# A minibinder interface with an AsnC family transcriptional regulator

The target was an AsnC family transcriptional regulator.

Target sequence: MTETIDATDWAILTELQRDGRVPLTELARRVNLSASATTERVKRLEASGVITGYRAEVDLGKVGYPVLAVVRLRYPGSRHEPLHRLLAERREILECLRTTGDDCYTLKVAAAPMEHLEEVVDQLARFGSTTTSVVYRRTLPARGPAGPPAVRPAAPPNATGGGGPRGRR

Starting binder sequence: SDYPKIEFDDEKDKGKEVELLGLHIKSKLAKNGKIKKIYTAKYIDSNGKIRKREISREFAKKFFNKIVEFLKQ

Here is the predicted structure of the unmutated complex.
């Protein structure tokens, strides 16, 4: 049975994404629910897999990684297990996305001095050509989602119209 | 300012700073089994024009260190 995320569920998700250690009594206060109702909703969101886990956020600079880089890797091979082993071994690789196209990967890499960045990138470059861009600023740090915007109201076209998915063509 | 500033040592523009817009490293496995790297800087020159040029590893390291300093601010 498919569960629907209602407005109260989103309020809970928003608060937990802001502070995952908020006490349940304070969470309940913030979302205008009883403690028991809040607990039941949190447990359902966890059990259904909507909440996938809780993790500390870490300031990379304070733990020895002053630089973040984006690496694009053009991977011409058809077997990806060796790359997956490298991803498991190098914890400096914080994220790896495989995008549509000619086997392209985009990686987020934390680094210390340039020699360290070069070491990680050199290992990736054995799989295919890479382009590495050094990050100047995280203009918007990574954050969790809000609920999807309404595509259309229940009444005849009145608002969000026009703005539809033109870029997909 | 919104960008790190640096002075090119091998440019004829003595005493002028440029704004570093990007530092890139392109890497590929060469035939001899070693990784070949090409370093590129994108910057705003003293005339306000956006330039992109291949630079030495020595300059790339200087630019990298300036980015590190900039990020601490």
């Amino acid at each position: 049975m498919t569960e629907t995320i209602d407005a109260t569920d989103w309020a809970i998700l928003t608060e937990l994404q802001r502070d995952g250690r908020v006490p349940l009594t304070e969470l309940a206060r913030r979302v205008n629910l009883s403690a028991s109702a809040t607990t039941e909703r949190v447990k359902r969101l966890e059990a259904s897999g909507v909440i996938t886990g809780y993790r500390a956020e870490v300031d990379l600079g304070k733990v020895g990684y002053p630089v973040l880089a984006v690496v694009r890797l053009r991977y011409p091979g058809s077997r990806h297990e060796p790359l997956h082993r490298l991803l498991a071994e190098r914890r400096e690789i914080l994220e790896c996305l495989r995008t549509t196209g000619d086997d392209c990967y985009t990686l987020k890499v934390a680094a210390a001095p340039m020699e360290h960045l070069e070491e990680v990138v050199d290992q990736l470059a054995r799989f295919g050509s890479t382009t590495t861009s050094v990050v100047y600023r995280r203009t918007l740090p990574a954050r969790g989602p809000a609920g999807p915007p309404a595509v259309r109201p229940a009444a005849p076209p009145n608002a969000t119209g026009g703005g539809g998915p033109r870029g997909r063509r | 300012s919104d960008y790190p500033k640096i002075e090119f040592d091998d440019e004829k523009d003595k005493g002028k700073e440029v704004e570093l817009l990007g530092l890139h490293i392109k890497s590929k496995l060469a035939k001899n089994g070693k990784i070949k790297k090409i370093y590129t800087a994108k910057y705003i020159d003293s005339n306000g024009k956006i330039r992109k040029r291949e630079i030495s590893r020595e300059f790339a390291k200087k630019f990298f260190n300036k980015i590190v300093e900039f990020l601490k601010q």

None of these binders was made or assayed; all structures and effects on binding are predictions.

## The binder's strands and the target helix

The first mutant combined Pro4 to Glu, in the binder's N-terminal loop, with Tyr39 to Leu, in its second strand. The modelled interface deteriorated sharply. Pro4 had rested against the target's Tyr136, a contact that glutamate did not keep. Leu39 reached the target's Met114 but, lacking a hydroxyl, gave up the hydrogen bond to its Glu118. Either loss could have mattered, and the starting design remained the parent.

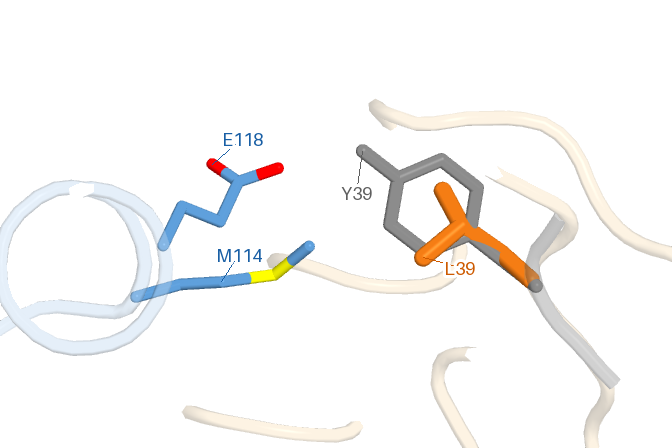
Tyr39 to Leu beside target Met114 and Glu118, with the old side chain gray, the new one orange and target residues blue. These views use one predicted model apiece and draw its polar contacts as dashes; the text goes by what most predictions agree on, which may be fewer bonds.

Ser27 to Gly and Ile35 to Val, in the first and second strands, were tried with Arg57 to Trp and Lys61 to Leu, in the helix. The set was predicted to be harmful. Gly27 still paired with the backbone of target Thr130, and Val35 still met target Asp122 and Ala125. The helix, however, lost its salt bridges to target Glu115 and Glu118, although Trp57 hydrogen-bonded to the latter. Removing positive charge opposite an acidic surface was a plausible cost.

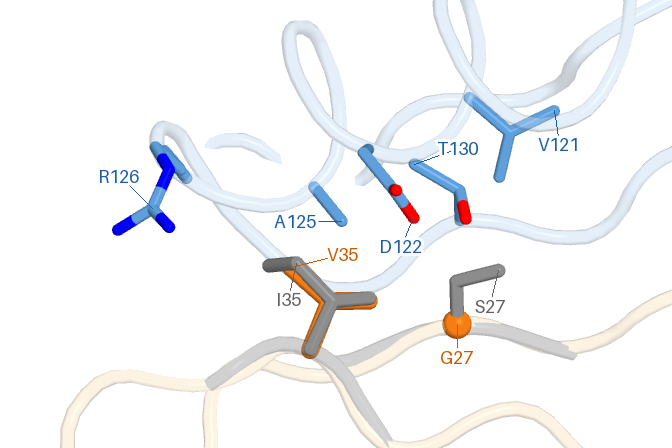
Ser27 to Gly and Ile35 to Val, with target Val121, Asp122, Ala125, Arg126 and Thr130.

Ser27 to Leu with Arg57 to Tyr was computed to be strongly unfavorable. Leucine added nonpolar contact with target Val121 and Ala125, but binder Gly33 lost its backbone hydrogen bond to target Arg126, and binder Ile35 lost touch with target Asp122. The larger side chain may have displaced the second strand. Tyr57, meanwhile, offered a hydrogen bond to target Glu115 in place of arginine's salt bridges.

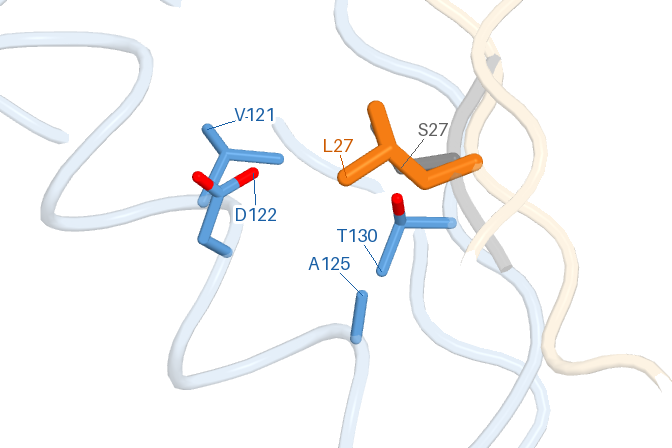
Ser27 to Leu, with target Val121, Asp122, Ala125 and Thr130.

The next mutant carried Leu20 to Ala and Ile25 to Phe in the first strand, Ile35 to Met in the second, and Phe64 to Tyr in the helix. Together they were predicted to be harmless, though no advance, and the parent was kept. Phe25 reached target Met114 and Leu117, Met35 preserved isoleucine's contacts, and Tyr64 added a hydrogen bond to the backbone of target Ala112 while retaining its nonpolar neighbors. Ala20 largely let go of target Tyr136, so gains and losses may have cancelled.

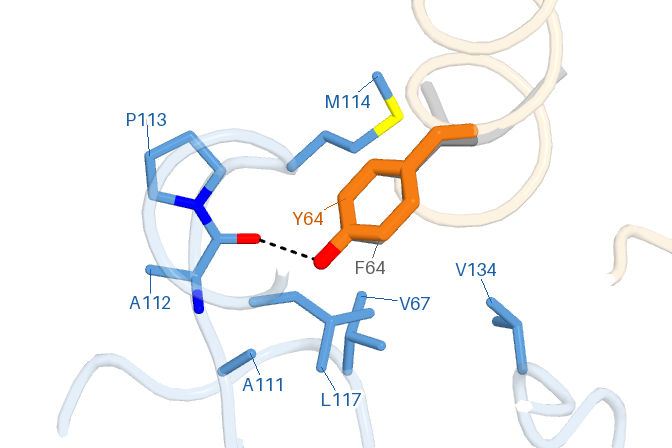
Phe64 to Tyr among target Val67, Ala111, Ala112, Pro113, Met114, Leu117 and Val134.

## The margins of the interface

With Leu21 to Thr in the first strand and Val68 to Lys in the helix, the modelled interface improved. Valine had touched target Pro66, whereas lysine lay against target Val67 as well, presumably using the hydrocarbon stretch of its long side chain. Thr21 only grazed target Tyr136, to which the backbone of Leu21 had been hydrogen-bonded. Neither mutation could be credited alone, and the double mutant became the parent.

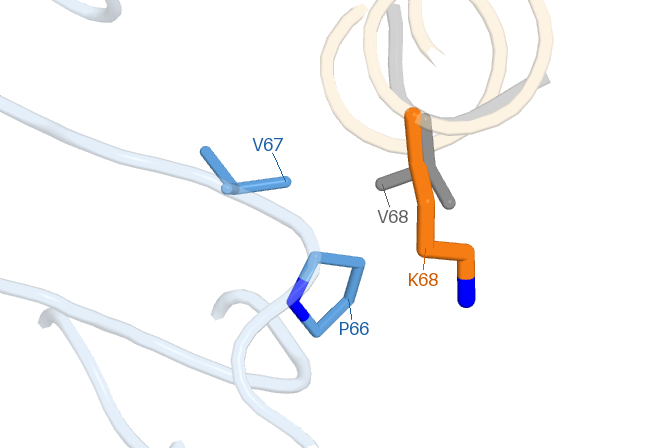
Val68 to Lys beside target Pro66 and Val67.

Tyr3 to His and Ile6 to Val, in the N-terminal loop, were combined with His24 to Thr and Lys28 to Glu, in the first strand. This set was computed to be favorable. His3 kept a ring against target Tyr136, and position 6 stayed clear of the target. Thr24 made only slight contact where histidine had leaned on target Ser133, while Glu28 met target Ser129, which Lys28 had not steadily reached in the parent. These small shifts did not readily explain the gain, though threonine's preference for strands may have helped. All four mutations passed into the new parent.

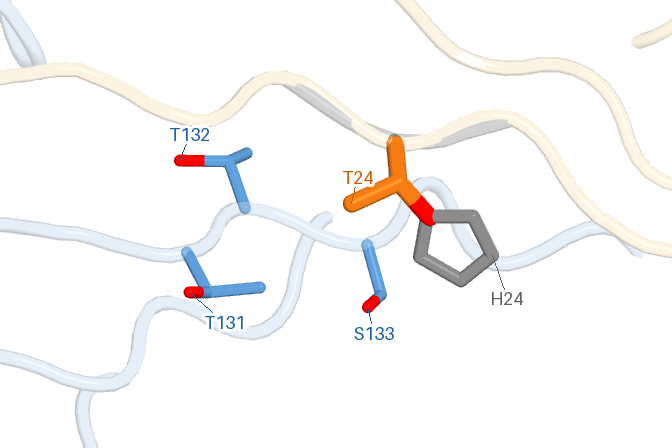
His24 to Thr opposite target Thr131, Thr132 and Ser133.

The loop mutations Asp2 to Glu and Glu17 to Lys left the modelled interface about as good as before. Position 2 kept its hydrogen bond to target Arg137, which came from the backbone and needed no particular side-chain length. Position 17 had no lasting target contact with either charge. Neither mutation was retained.

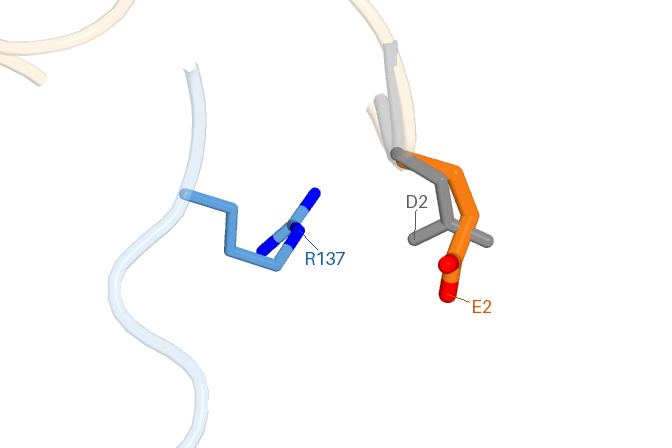
Asp2 to Glu beside target Arg137.

Ser27 to Val and Leu29 to Ser, both in the first strand, were predicted to be harmful. Valine touched target Ala125, while Ser29 lost leucine's faint contact with Ala125 and Arg126 of the target. Binder Gly33 again lost its hydrogen bond, and binder Ile35 came away from target Asp122 and Ala125. The resemblance to the Leu27 mutant suggested crowding, although the smaller residue at 29 could also have loosened this corner.

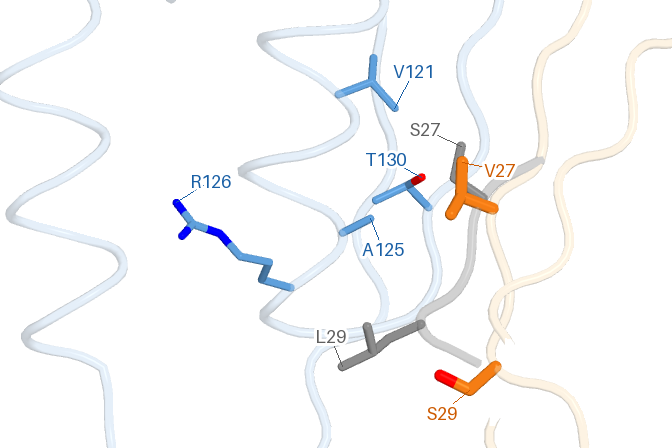
Ser27 to Val and Leu29 to Ser, with target Val121, Ala125, Arg126 and Thr130.

Asp2 to Glu returned with Arg51 to Lys, in the third strand, and the pair was computed to be neutral. The backbone bond to target Arg137 persisted, and position 51 kept its charge without engaging the target. The parent stayed in place.

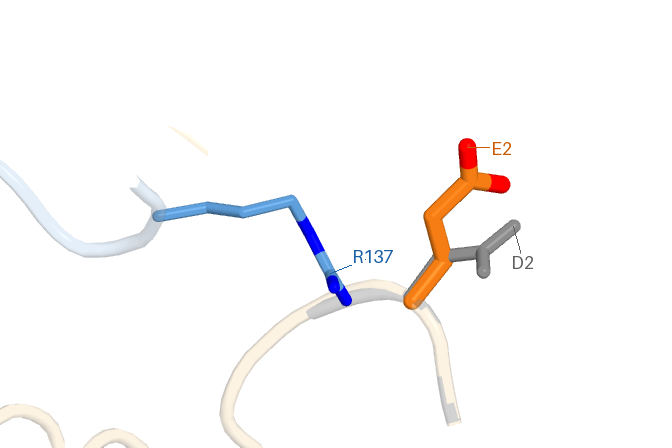
Asp2 to Glu, shown with target Arg137.

Pairing Asp2 to Glu with the loop mutation Ser46 to Pro was predicted to be harmless but no help. Proline restricts the backbone, yet this loop position, which held no target residue before or after, apparently tolerated it. Glu2 bonded to target Arg137 as before, and the parent was unchanged.

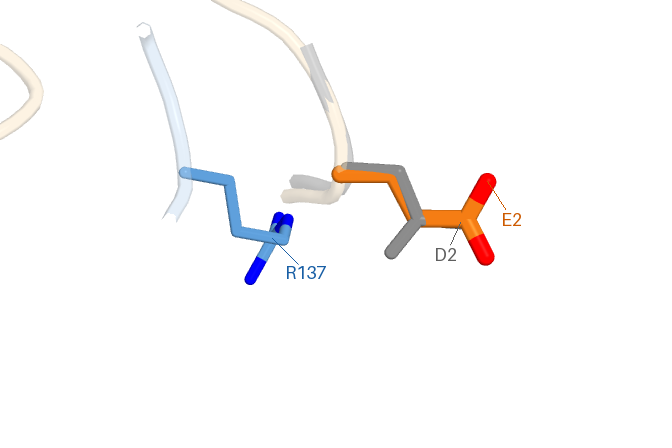
Target Arg137 and the binder's Asp2 to Glu mutation.

## The binder helix opposite Met114

Pro4 to Ser and Leu29 to Ala were tested with two helix mutations, Lys61 to Ser and Phe64 to Met. The modelled interface deteriorated severely. Ser61 lost the salt bridge to target Glu115 and scarcely reached target Met114, while Met64 lost the ring's contact with target Val134. Ala29 remained marginal. The N-terminal loop also came loose, with binder positions 3 and 4 leaving target Tyr136 and position 2 releasing target Arg137. The damage was too widespread to assign to one mutation.

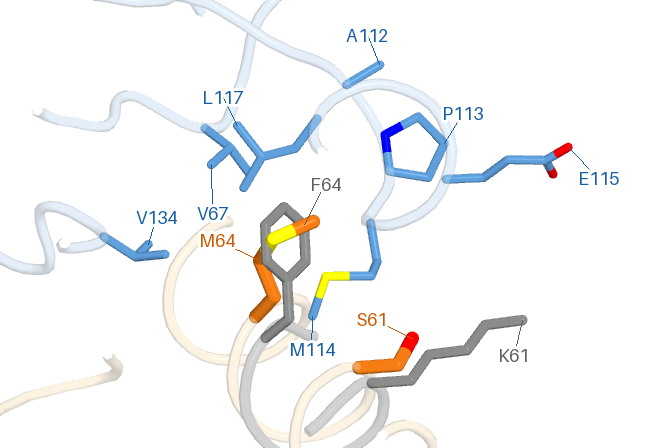
Phe64 to Met and Lys61 to Ser, with target Val67, Ala112, Pro113, Met114, Glu115, Leu117 and Val134.

A mutant confined to the helix, Arg57 to Lys with Lys61 to Tyr, was computed to be unfavorable. Although still positive, Lys57 reproduced neither arginine's salt bridge to target Glu118 nor its contact with target Met114. Tyr61 spread over target Met114, Glu115 and Glu118 and hydrogen-bonded to the last, but could not form a salt bridge with Glu115. Broader contact apparently did not compensate for the lost charge pairs.

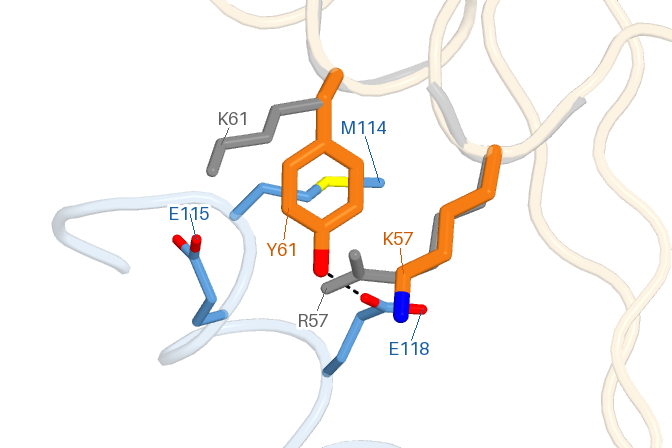
Lys61 to Tyr and Arg57 to Lys, facing target Met114, Glu115 and Glu118.

The combination of Pro4 to Leu, Glu28 to Arg, Arg57 to Tyr and Phe64 to Met was predicted to be harmful. Leu4 and Arg28 kept their respective target partners, Tyr136 and Ser129, though binder His3 slipped off Tyr136. Tyr57 traded the salt bridge with target Glu118 for a hydrogen bond to target Glu115, and Met64 lost target Pro113. Flexible methionine may have covered this nonpolar patch less well than a flat ring.

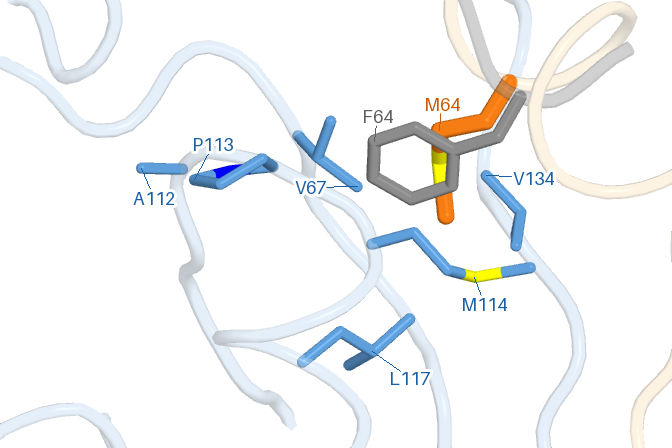
Phe64 to Met among target Val67, Ala112, Pro113, Met114, Leu117 and Val134.

## The two ends of the target strand

Pro4 to Gln with Ser27 to His was computed to be highly unfavorable. Histidine touched target Val121, Asp122 and Ala125 and hydrogen-bonded to Asp122, but neighboring binder Glu28 left target Ser129. At the other end, Gln4 and binder Leu71 failed to hold target Tyr136, and binder Asp2 lost its bond to target Arg137. Once more, added contact at position 27 came with losses elsewhere.

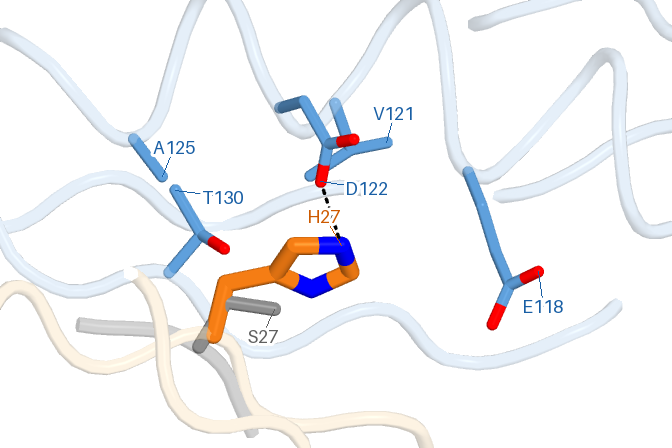
Ser27 to His, with target Glu118, Val121, Asp122, Ala125 and Thr130.

Under Pro4 to Trp and the helix mutation Ile67 to Val, the modelled interface deteriorated greatly. Binder Val67 still met target Val134 and Tyr136, and Trp4 still touched Tyr136. However, binder His3 lost that tyrosine, and binder Asp2 exchanged its backbone bond to target Arg137 for a salt bridge. The contacts hardly accounted for so large a decline; proline's rigidity may have been shaping the loop, or the smaller valine may have fitted more loosely.

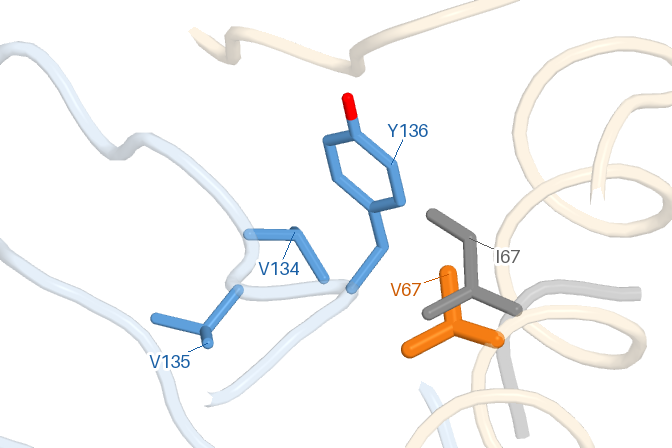
Ile67 to Val beside target Val134, Val135 and Tyr136.

## The whole interface

The best design carried Tyr3 to His, Ile6 to Val, Leu21 to Thr, His24 to Thr, Lys28 to Glu and Val68 to Lys. Its modelled interface was greatly improved over the start and was predicted with confidence.

Final binder sequence: SDHPKVEFDDEKDKGKEVELTGLTIKSELAKNGKIKKIYTAKYIDSNGKIRKREISREFAKKFFNKIKEFLKQ

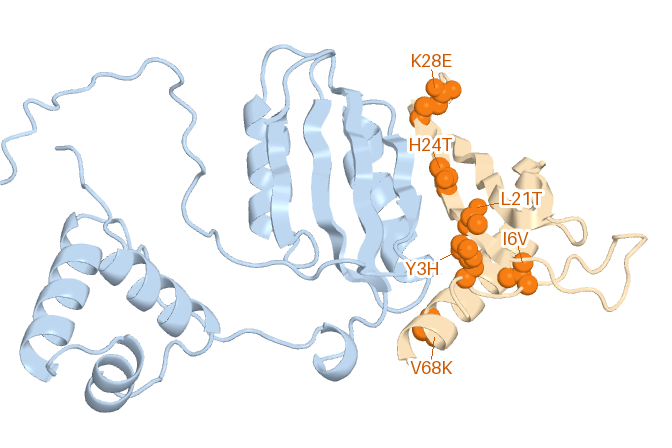
The final complex, with the target pale blue, the binder pale orange and side chains that differ from the start as orange spheres.

The predictions favored a binder strand paired edge to edge with the target, with binder Leu23, Ile25 and Ser27 bonded through their backbones to target Val134, Thr132 and Thr130, respectively. Serine seemed best suited to position 27, since mutants with glycine or larger residues all fared worse, though always alongside other mutations.

Opposite the target's acidic Glu115, Glu118 and Asp122, the models favored binder Lys37, Arg57 and Lys61, supported by the hydroxyl of Tyr39 and a nonpolar residue at 35. The target's nonpolar patch of Val67, Pro113, Met114 and Val134 appeared to suit an aromatic ring at binder position 64. Around target Tyr136, the preferred arrangement used binder His3, Pro4, Ile67 and Leu71, with Lys68 nearby against target Pro66 and Val67.

Binder positions 17, 46 and 51 tolerated the changes tried, as did the acidic exchange at 2. The predictions argued against replacing Pro4, enlarging Ser27, or trading the helix's salt bridges for bulkier neutral side chains, even where these made new contacts.